The target is biofilm peroxide resistance protein BsmA from Lonsdalea.

Target sequence: MRFLTRNALRWTRQRLAIFSCCLLLSACGLNTPEPAPPPGRQAIEITRQQSLSLDRIDTLSVIVRGSPDDADREVQRQADRRGVQYYRIVSRTESEKLNFGVWRAFAVLYRQPAVQSP

Starting minibinder sequence: SLMQTTKNYLFTHFLVKEYEKSSGKTRKKLKKIIKKNAKITIKQFKEEAIDEADEGPTGFTAIQNILTLKELLIIL

Predicted complex (target, then binder):
Amino acid sequence: MRFLTRNALRWTRQRLAIFSCCLLLSACGLNTPEPAPPPGRQAIEITRQQSLSLDRIDTLSVIVRGSPDDADREVQRQADRRGVQYYRIVSRTESEKLNFGVWRAFAVLYRQPAVQSP
Amino acid sequence: SLMQTTKNYLFTHFLVKEYEKSSGKTRKKLKKIIKKNAKITIKQFKEEAIDEADEGPTGFTAIQNILTLKELLIIL
């Protein structure tokens, strides 16, 4: 069994410390909530960070022929028809079962929460 | 539960296999049963996925299963 020498252990600890600091710095913004935009006439597409302070109220799925952009537009249209304040597209994939050029998207729908005191 | 919902999902696909082998009145009956089971199973996954949409592989699987069942309803 070989023992790490004092110099090798110091070098390894330095690399671990630098790596740990980089991980901590990278993690600071991953789950930081961001304010959602003010509600408007249309449902607003938001990011995950913006969704963290909002209430999830429903889900929405679409299957459309065309392009990924056509799926995005259909999500927007249906979110608007439902009158929701926000949506976030969490999955967009091409169909495996239907013919080529069919796209699927799944979205979560959100609203501003009831008033909360900090 | 998600486990029971997943079992219902697999059962729906089992019925599709029986549908593919069937004809006549049996085929029409299976088609109706499959559509009913698929719609129920979609609703169950949606209720579970709304809480777990970003919760890693469980939420991802529920989303993919919803989309697969919706595609099945288009095919039938």

All structures and outcomes here are computed, with each effect judged from the score of a predicted interface and nothing measured in a laboratory.

## Variant 1: E71W

The edit E71W, in helix 3 of the starting design, is predicted to be strongly deleterious. In the parent, binder Glu71 forms a salt bridge with target Arg104, hydrogen bonds to target Ser95 and lies against target Leu98 and Arg104. With tryptophan, the binder cannot be placed confidently. Loss of the carboxylate is a plausible cause, although added bulk may contribute. The starting design remains the parent.

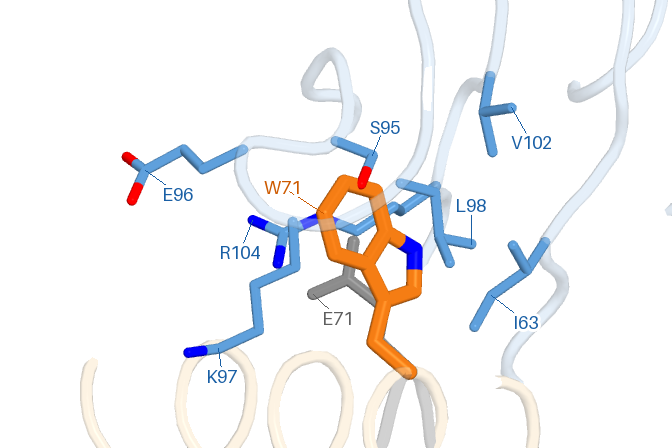
E71W overlaid on the parent's pose, with the old side chain in gray, the new one in orange and target residues, including Ser95, Leu98 and Arg104, in blue. In every panel, a dashed line is a polar contact in that particular model; the discussion ignores those that don't recur across predictions.

## Variant 2: E71Y

E71Y gives a large predicted loss and is discarded. Tyrosine has a hydroxyl that could in principle hydrogen bond to target Ser95, but it lacks the negative charge that complements target Arg104. No reliable binding mode emerges, suggesting that a polar aromatic group cannot stand in for the glutamate.

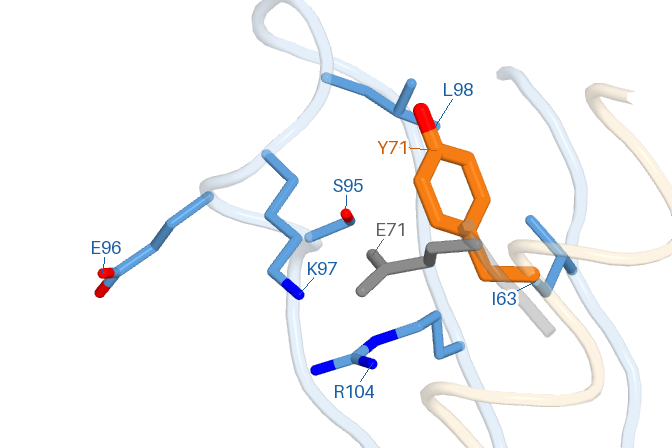
E71Y beside target Ser95, Lys97, Leu98 and Arg104.

## Variant 3: K70T

The helix 3 edit K70T is predicted to be neutral, so the parent is retained. Binder Lys70 touches and hydrogen bonds to target Ser61, whereas threonine rests against target Ile63. Binder Leu67 also gains contact with target Phe106, and binder Glu71 with target Ile63. The lysine's hydrogen bond appears dispensable, perhaps because the new packing compensates.

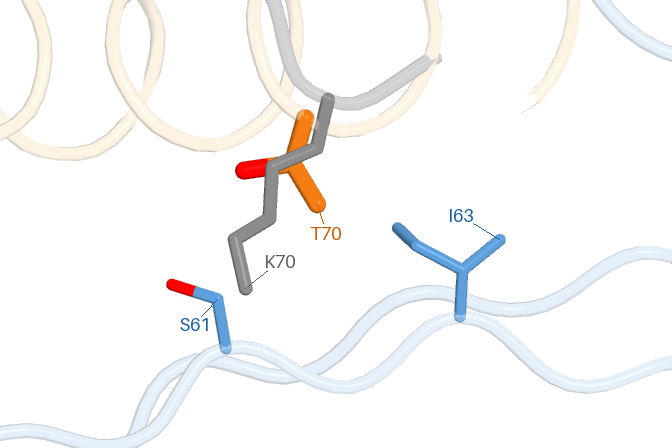
K70T with target Ser61 and Ile63.

## Variant 4: I66K and E71A

With I66K and E71A together, the modelled interface deteriorates sharply, and neither edit is kept. The parent's Ile66 meets the ring of target Phe106, an unpromising partner to trade hydrophobic packing with for a charge. Alanine at binder position 71 cannot make the polar contacts with target Ser95 and Arg104. Either edit could explain why the complex has no dependable geometry.

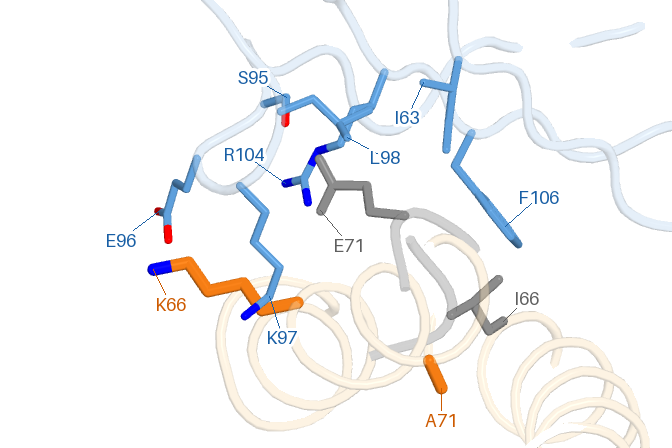
I66K and E71A superimposed on the parent's pose, near target Ser95, Arg104 and Phe106.

## Variant 5: I50K and L67K

The pair I50K and L67K is far inferior by the score and is dropped. In helix 2, binder Ile50 lies against target Arg56, Asp58 and Thr59, with a backbone hydrogen bond to that arginine. In helix 3, binder Leu67 contacts target Arg104. Both edits put positive charge near target arginines, which may explain the uncertain placement of the binder, but their effects cannot be separated.

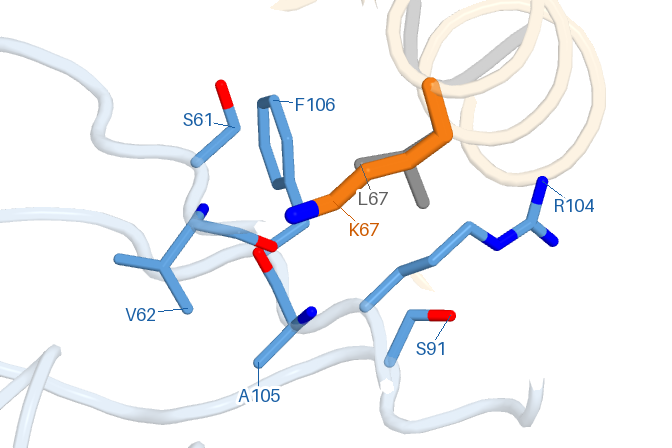
L67K on the parent's pose, with target Ser61, Arg104, Ala105 and Phe106.

## Variant 6: L67F

L67F yields a predicted gain, and this variant becomes the parent. Where leucine contacts only target Arg104, phenylalanine spreads across target Ser61, Ile63, Arg104, Ala105 and Phe106. The broad, flat ring probably covers this strand surface more completely. That appears to outweigh the loss of a hydrogen bond from binder Gln64 to target Ser91 and of packing between binder Glu71 and target Arg104, whose salt bridge persists.

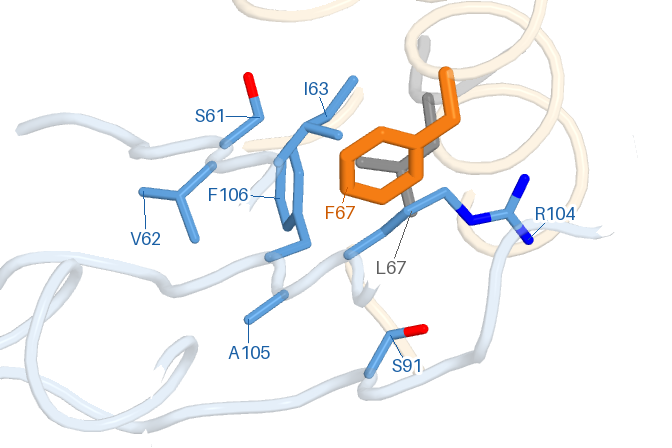
L67F among target Ser61, Ile63, Arg104, Ala105 and Phe106.

## Variant 7: E55F and I63L

The predicted effect of E55F with I63L is strongly negative, leaving the parent unchanged. Binder Glu55, in a loop, forms salt bridges with target Arg48 and Arg56 that phenylalanine cannot reproduce. Binder Ile63 rests on target Phe106, and leucine preserves its hydrophobicity but alters its branching. The variant has no trustworthy docked arrangement, and the cause could be lost charge, changed shape or both.

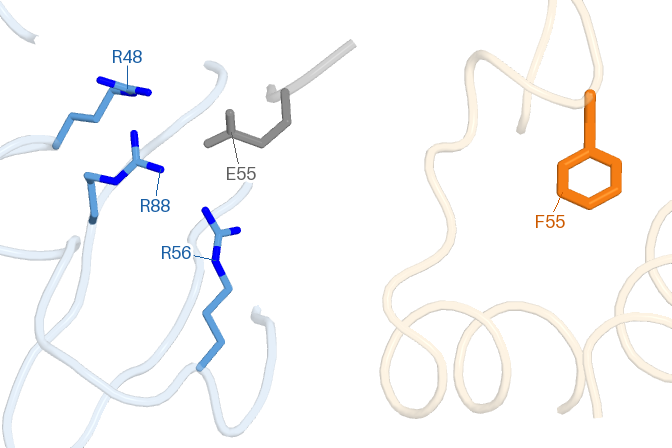
E55F overlaid on the parent's pose, beside target Arg48, Arg56 and Arg88.

## Variant 8: A49E

A49E, in helix 2, is inferior by the score and is not adopted. Binder Ala49 sits against target Phe106, whereas glutamate finds no consistent partner. The neighbouring binder Ile50 also loses its packing against target Arg56, Ile57 and Asp58. A small nonpolar side chain probably lets this helix approach the target more closely than a longer, charged one does.

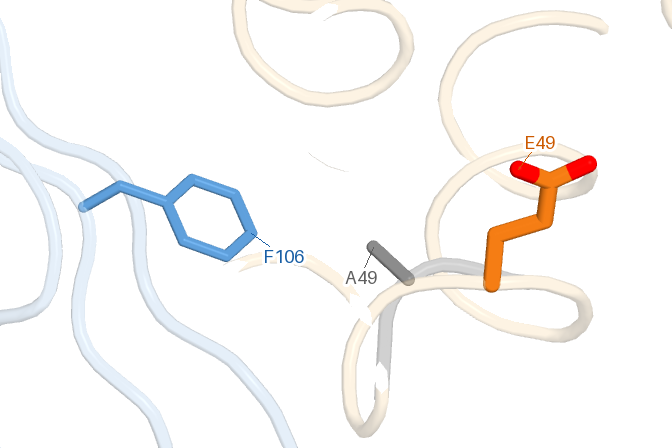
A49E next to target Phe106.

## Variant 9: D51E

D51E leaves the score essentially unchanged, and the parent keeps its aspartate. Either acid at this helix 2 position only grazes target Arg56. The edit preserves the charge and its extra methylene creates no new contact, consistent with a peripheral role.

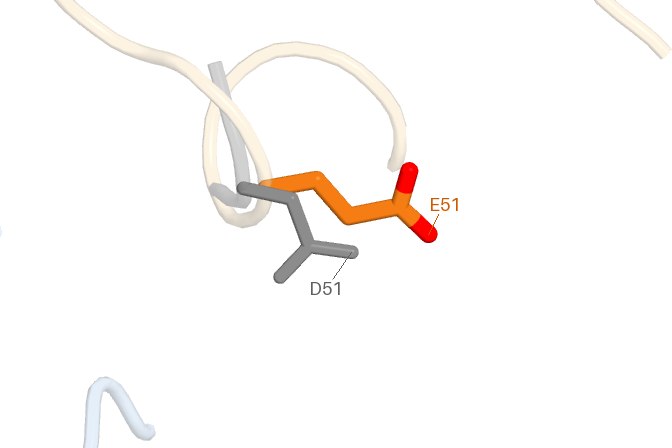
D51E, with no target residue near enough to be shown.

## Variant 10: A53T and F67R

Combining A53T with F67R produces a large predicted loss, and both are set aside. Binder Ala53, in helix 2, makes only glancing contact with target Arg56, Val90, Phe106 and Val108. Binder Phe67 is much more engaged, and arginine replaces its ring with a positive charge beside target Arg104. This is a plausible reason why no convincing complex is predicted, although the threonine may also contribute.

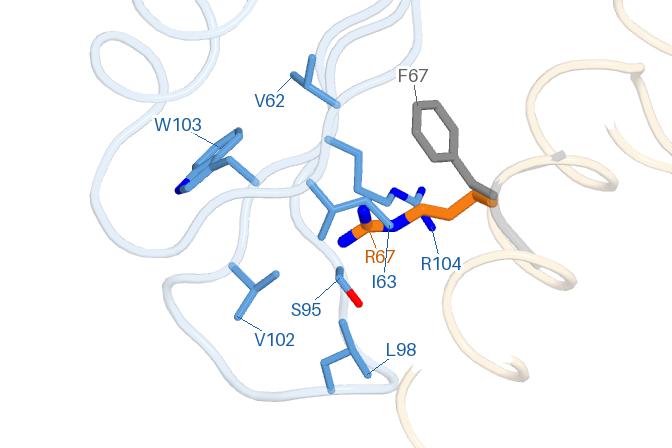
F67R placed on the parent's pose, with target Val62, Ile63, Leu98 and Arg104.

## Variant 11: F67I

The single edit F67I is predicted to be strongly deleterious, so phenylalanine stays. The parent's ring reaches from target Ser61 and Ile63 to target Phe106, while the isoleucine variant cannot be docked with confidence. Hydrophobicity alone seems insufficient. Because leucine supports an interface in the starting design, isoleucine's branching close to the backbone may matter as well as the missing ring.

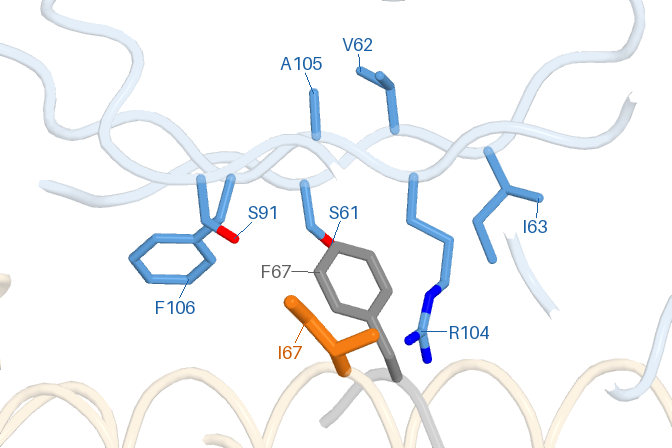
F67I near target Ser61, Ile63, Arg104 and Phe106.

## Variant 12: E71G

The modelled interface deteriorates greatly with E71G, which is rejected. The parent's Glu71 pairs with target Arg104, hydrogen bonds to target Ser95 and touches target Lys97 and Leu98. Glycine maintains none of this. Binder Ile74 and Ile75 also lose target Leu98, and Ile74 loses target Ile63, although binder Ile63 gains contact with target Ser91. Since removing the side chain is harmful too, bulk alone is unlikely to explain the losses at this position. Glycine may additionally loosen the helix.

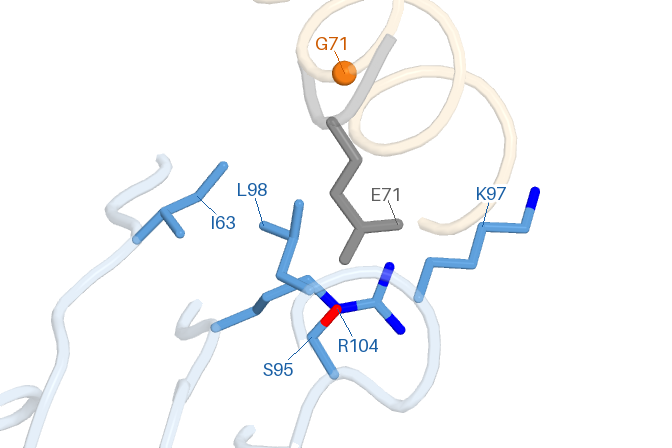
E71G with target Ser95, Lys97, Leu98 and Arg104.

## Variant 13: F67R and I74K

F67R paired with I74K is far inferior by the score, and the parent stands. Binder Ile74, near the end of helix 3, normally covers target Ile63 and Leu98, next to the surface occupied by binder Phe67. Both edits exchange hydrophobic packing groups for positive charges, which are probably costly to bury here. The binder's position becomes uncertain, and neither edit can be singled out.

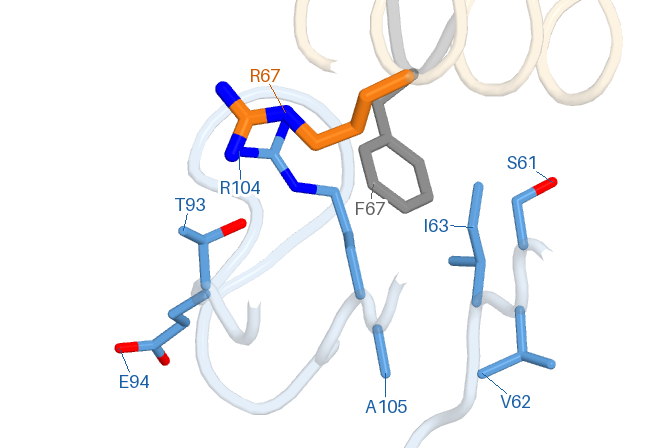
F67R superimposed on the parent's pose, beside target Ser61, Ile63, Thr93 and Arg104.

## Variant 14: A62I

A62I, in helix 3, is predicted to be beneficial and joins L67F in the parent. Neither side chain makes a persistent target contact. Elsewhere, binder Ala53 gains packing with target Phe106, and binder Ile63 with target Ser91. Binder Ile50 loses contact with target Ile57 and Thr59, and binder Glu55 loses its salt bridge to target Arg48. The helices may settle differently, but these contacts do not clearly explain the gain.

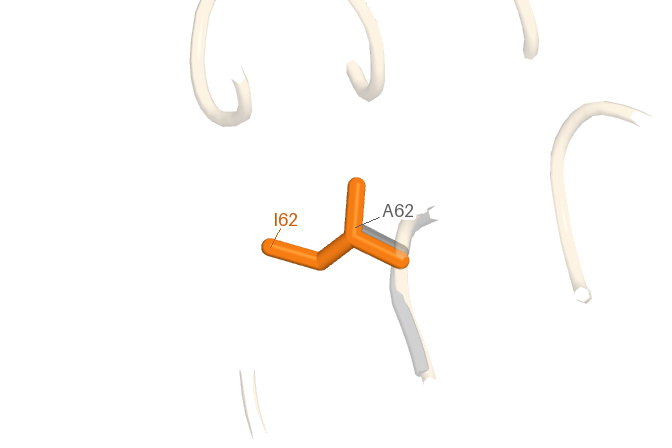
A62I, with no target residue close enough to be drawn.

## Variant 15: D54Y and I63V

D54Y and I63V together have a negative predicted effect and are not carried forward. In the binder's loop, Asp54 forms salt bridges with target Arg56 and Arg88 and lies against target Arg88 and Val90, whereas tyrosine holds no stable contact. Valine at binder position 63 keeps target Phe106 but no longer reaches target Ser91.

Binder Glu55 gains salt bridges to target Arg48 and Arg88. However, binder Ala53 and Ile74 lose packing with target Phe106 and Ile63, respectively, and binder Lys70 loses its hydrogen bond to the backbone of target Ser61. Removing the acid and shortening the hydrophobic side chain could each contribute.

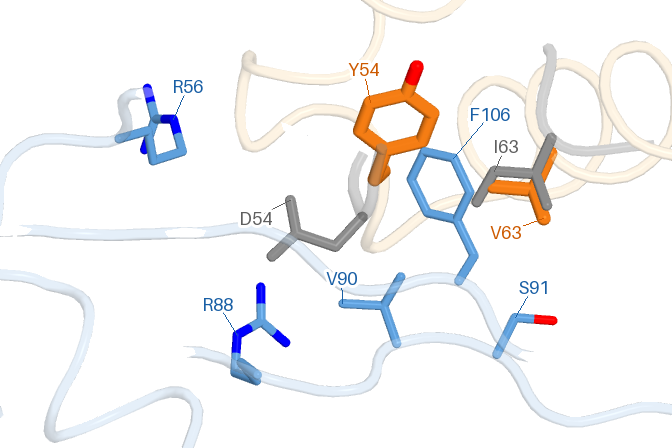
D54Y and I63V with target Arg56, Arg88, Val90, Ser91 and Phe106.

## Variant 16: E71I

A large predicted loss follows E71I, so the parent retains glutamate. Isoleucine could in principle pack against target Leu98, but it cannot replace the hydrogen bond to target Ser95 or the salt bridge to target Arg104. The predicted binding mode is unreliable. Together with the tryptophan, tyrosine and glycine results, this points to a need for the carboxylate.

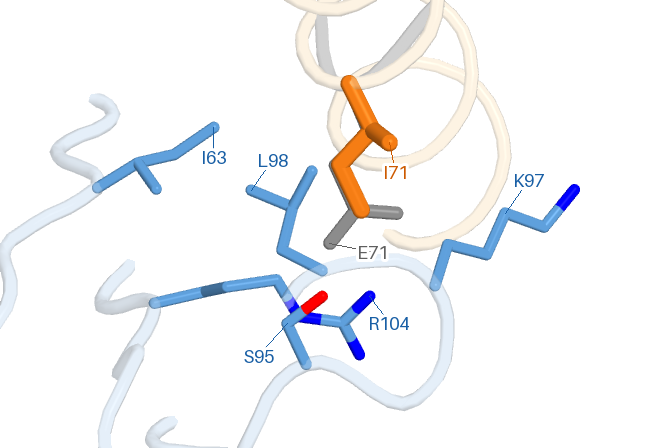
E71I overlaid on the parent's pose, near target Ser95, Leu98 and Arg104.

## Variant 17: E52R and K70M

With E52R and K70M, the modelled interface improves, and both edits are kept. Binder position 52, in helix 2, has no sustained target contact as either glutamate or arginine. Binder Met70 gives up the lysine's hydrogen bonds to target Ser61 while preserving packing against target Ser61 and Ile63.

Other contacts also disappear: binder Ala53 with target Phe106, binder Phe67 with target Ser61, and a hydrogen bond from binder Gln64 to target Arg104. The contacts therefore do not account for the gain. Methionine may be easier to bury than lysine, or arginine may act within the binder, but neither edit is tested alone.

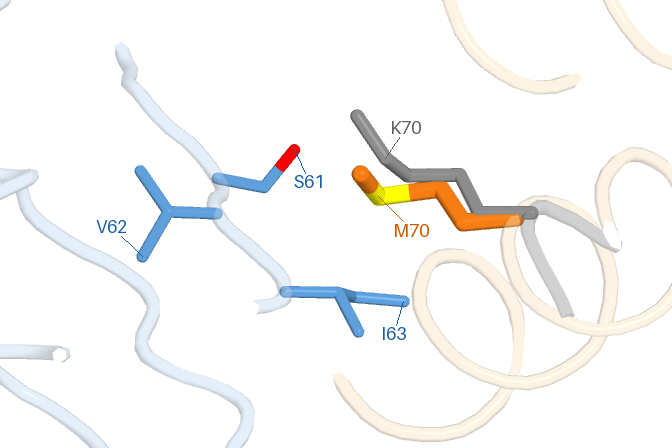
K70M beside target Ser61, Val62 and Ile63.

## The resulting design

The best design overall is variant 17, which carries E52R, A62I, L67F and K70M. It is far superior to the starting design by the score, and its interface is predicted with confidence.

Final sequence: SLMQTTKNYLFTHFLVKEYEKSSGKTRKKLKKIIKKNAKITIKQFKEEAIDRADEGPTGFTIIQNIFTLMELLIIL

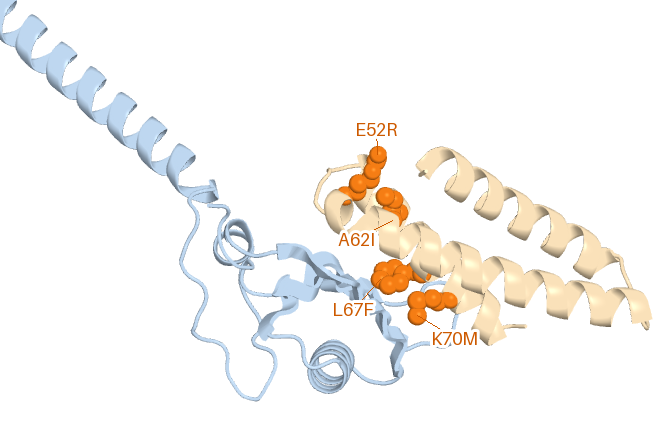
The whole final complex, with the target in pale blue, the binder in pale orange and side chains that differ from the start as orange spheres.

## What the predictions favor

The predictions favor a binder whose helix 3 lays a largely hydrophobic face across the target's strands, with the clearest preferences at positions 67 and 71. Binder position 67 does best with phenylalanine, covering target Arg104, Ala105 and Phe106. Position 71 favors glutamate, which engages target Arg104 and Ser95.

Around these residues, binder Ile63 and Ile66 meet target Phe106, while binder Ile74 and Ile75 cover target Leu98. Their hydrophobic character seems appropriate, although none is edited alone. Binder position 70 is more permissive and appears not to need a hydrogen bond to target Ser61.

On helix 2 and the following loop, the favored arrangement has a small Ala49 against target Phe106, Ile50 against target Arg56 and Asp58, and an acidic Asp54 paired with target Arg56 and Arg88. Support for positions 50 and 54 comes only from paired edits. Isoleucine is also preferred to alanine at binder position 62, despite having no lasting target contact.

The predictions argue against removing the acid at binder position 71, placing isoleucine at 67 or introducing glutamate at 49. Less directly, they disfavor positive charge at the binder's packing positions 50, 66, 67 and 74, where it would face target arginines or nonpolar side chains.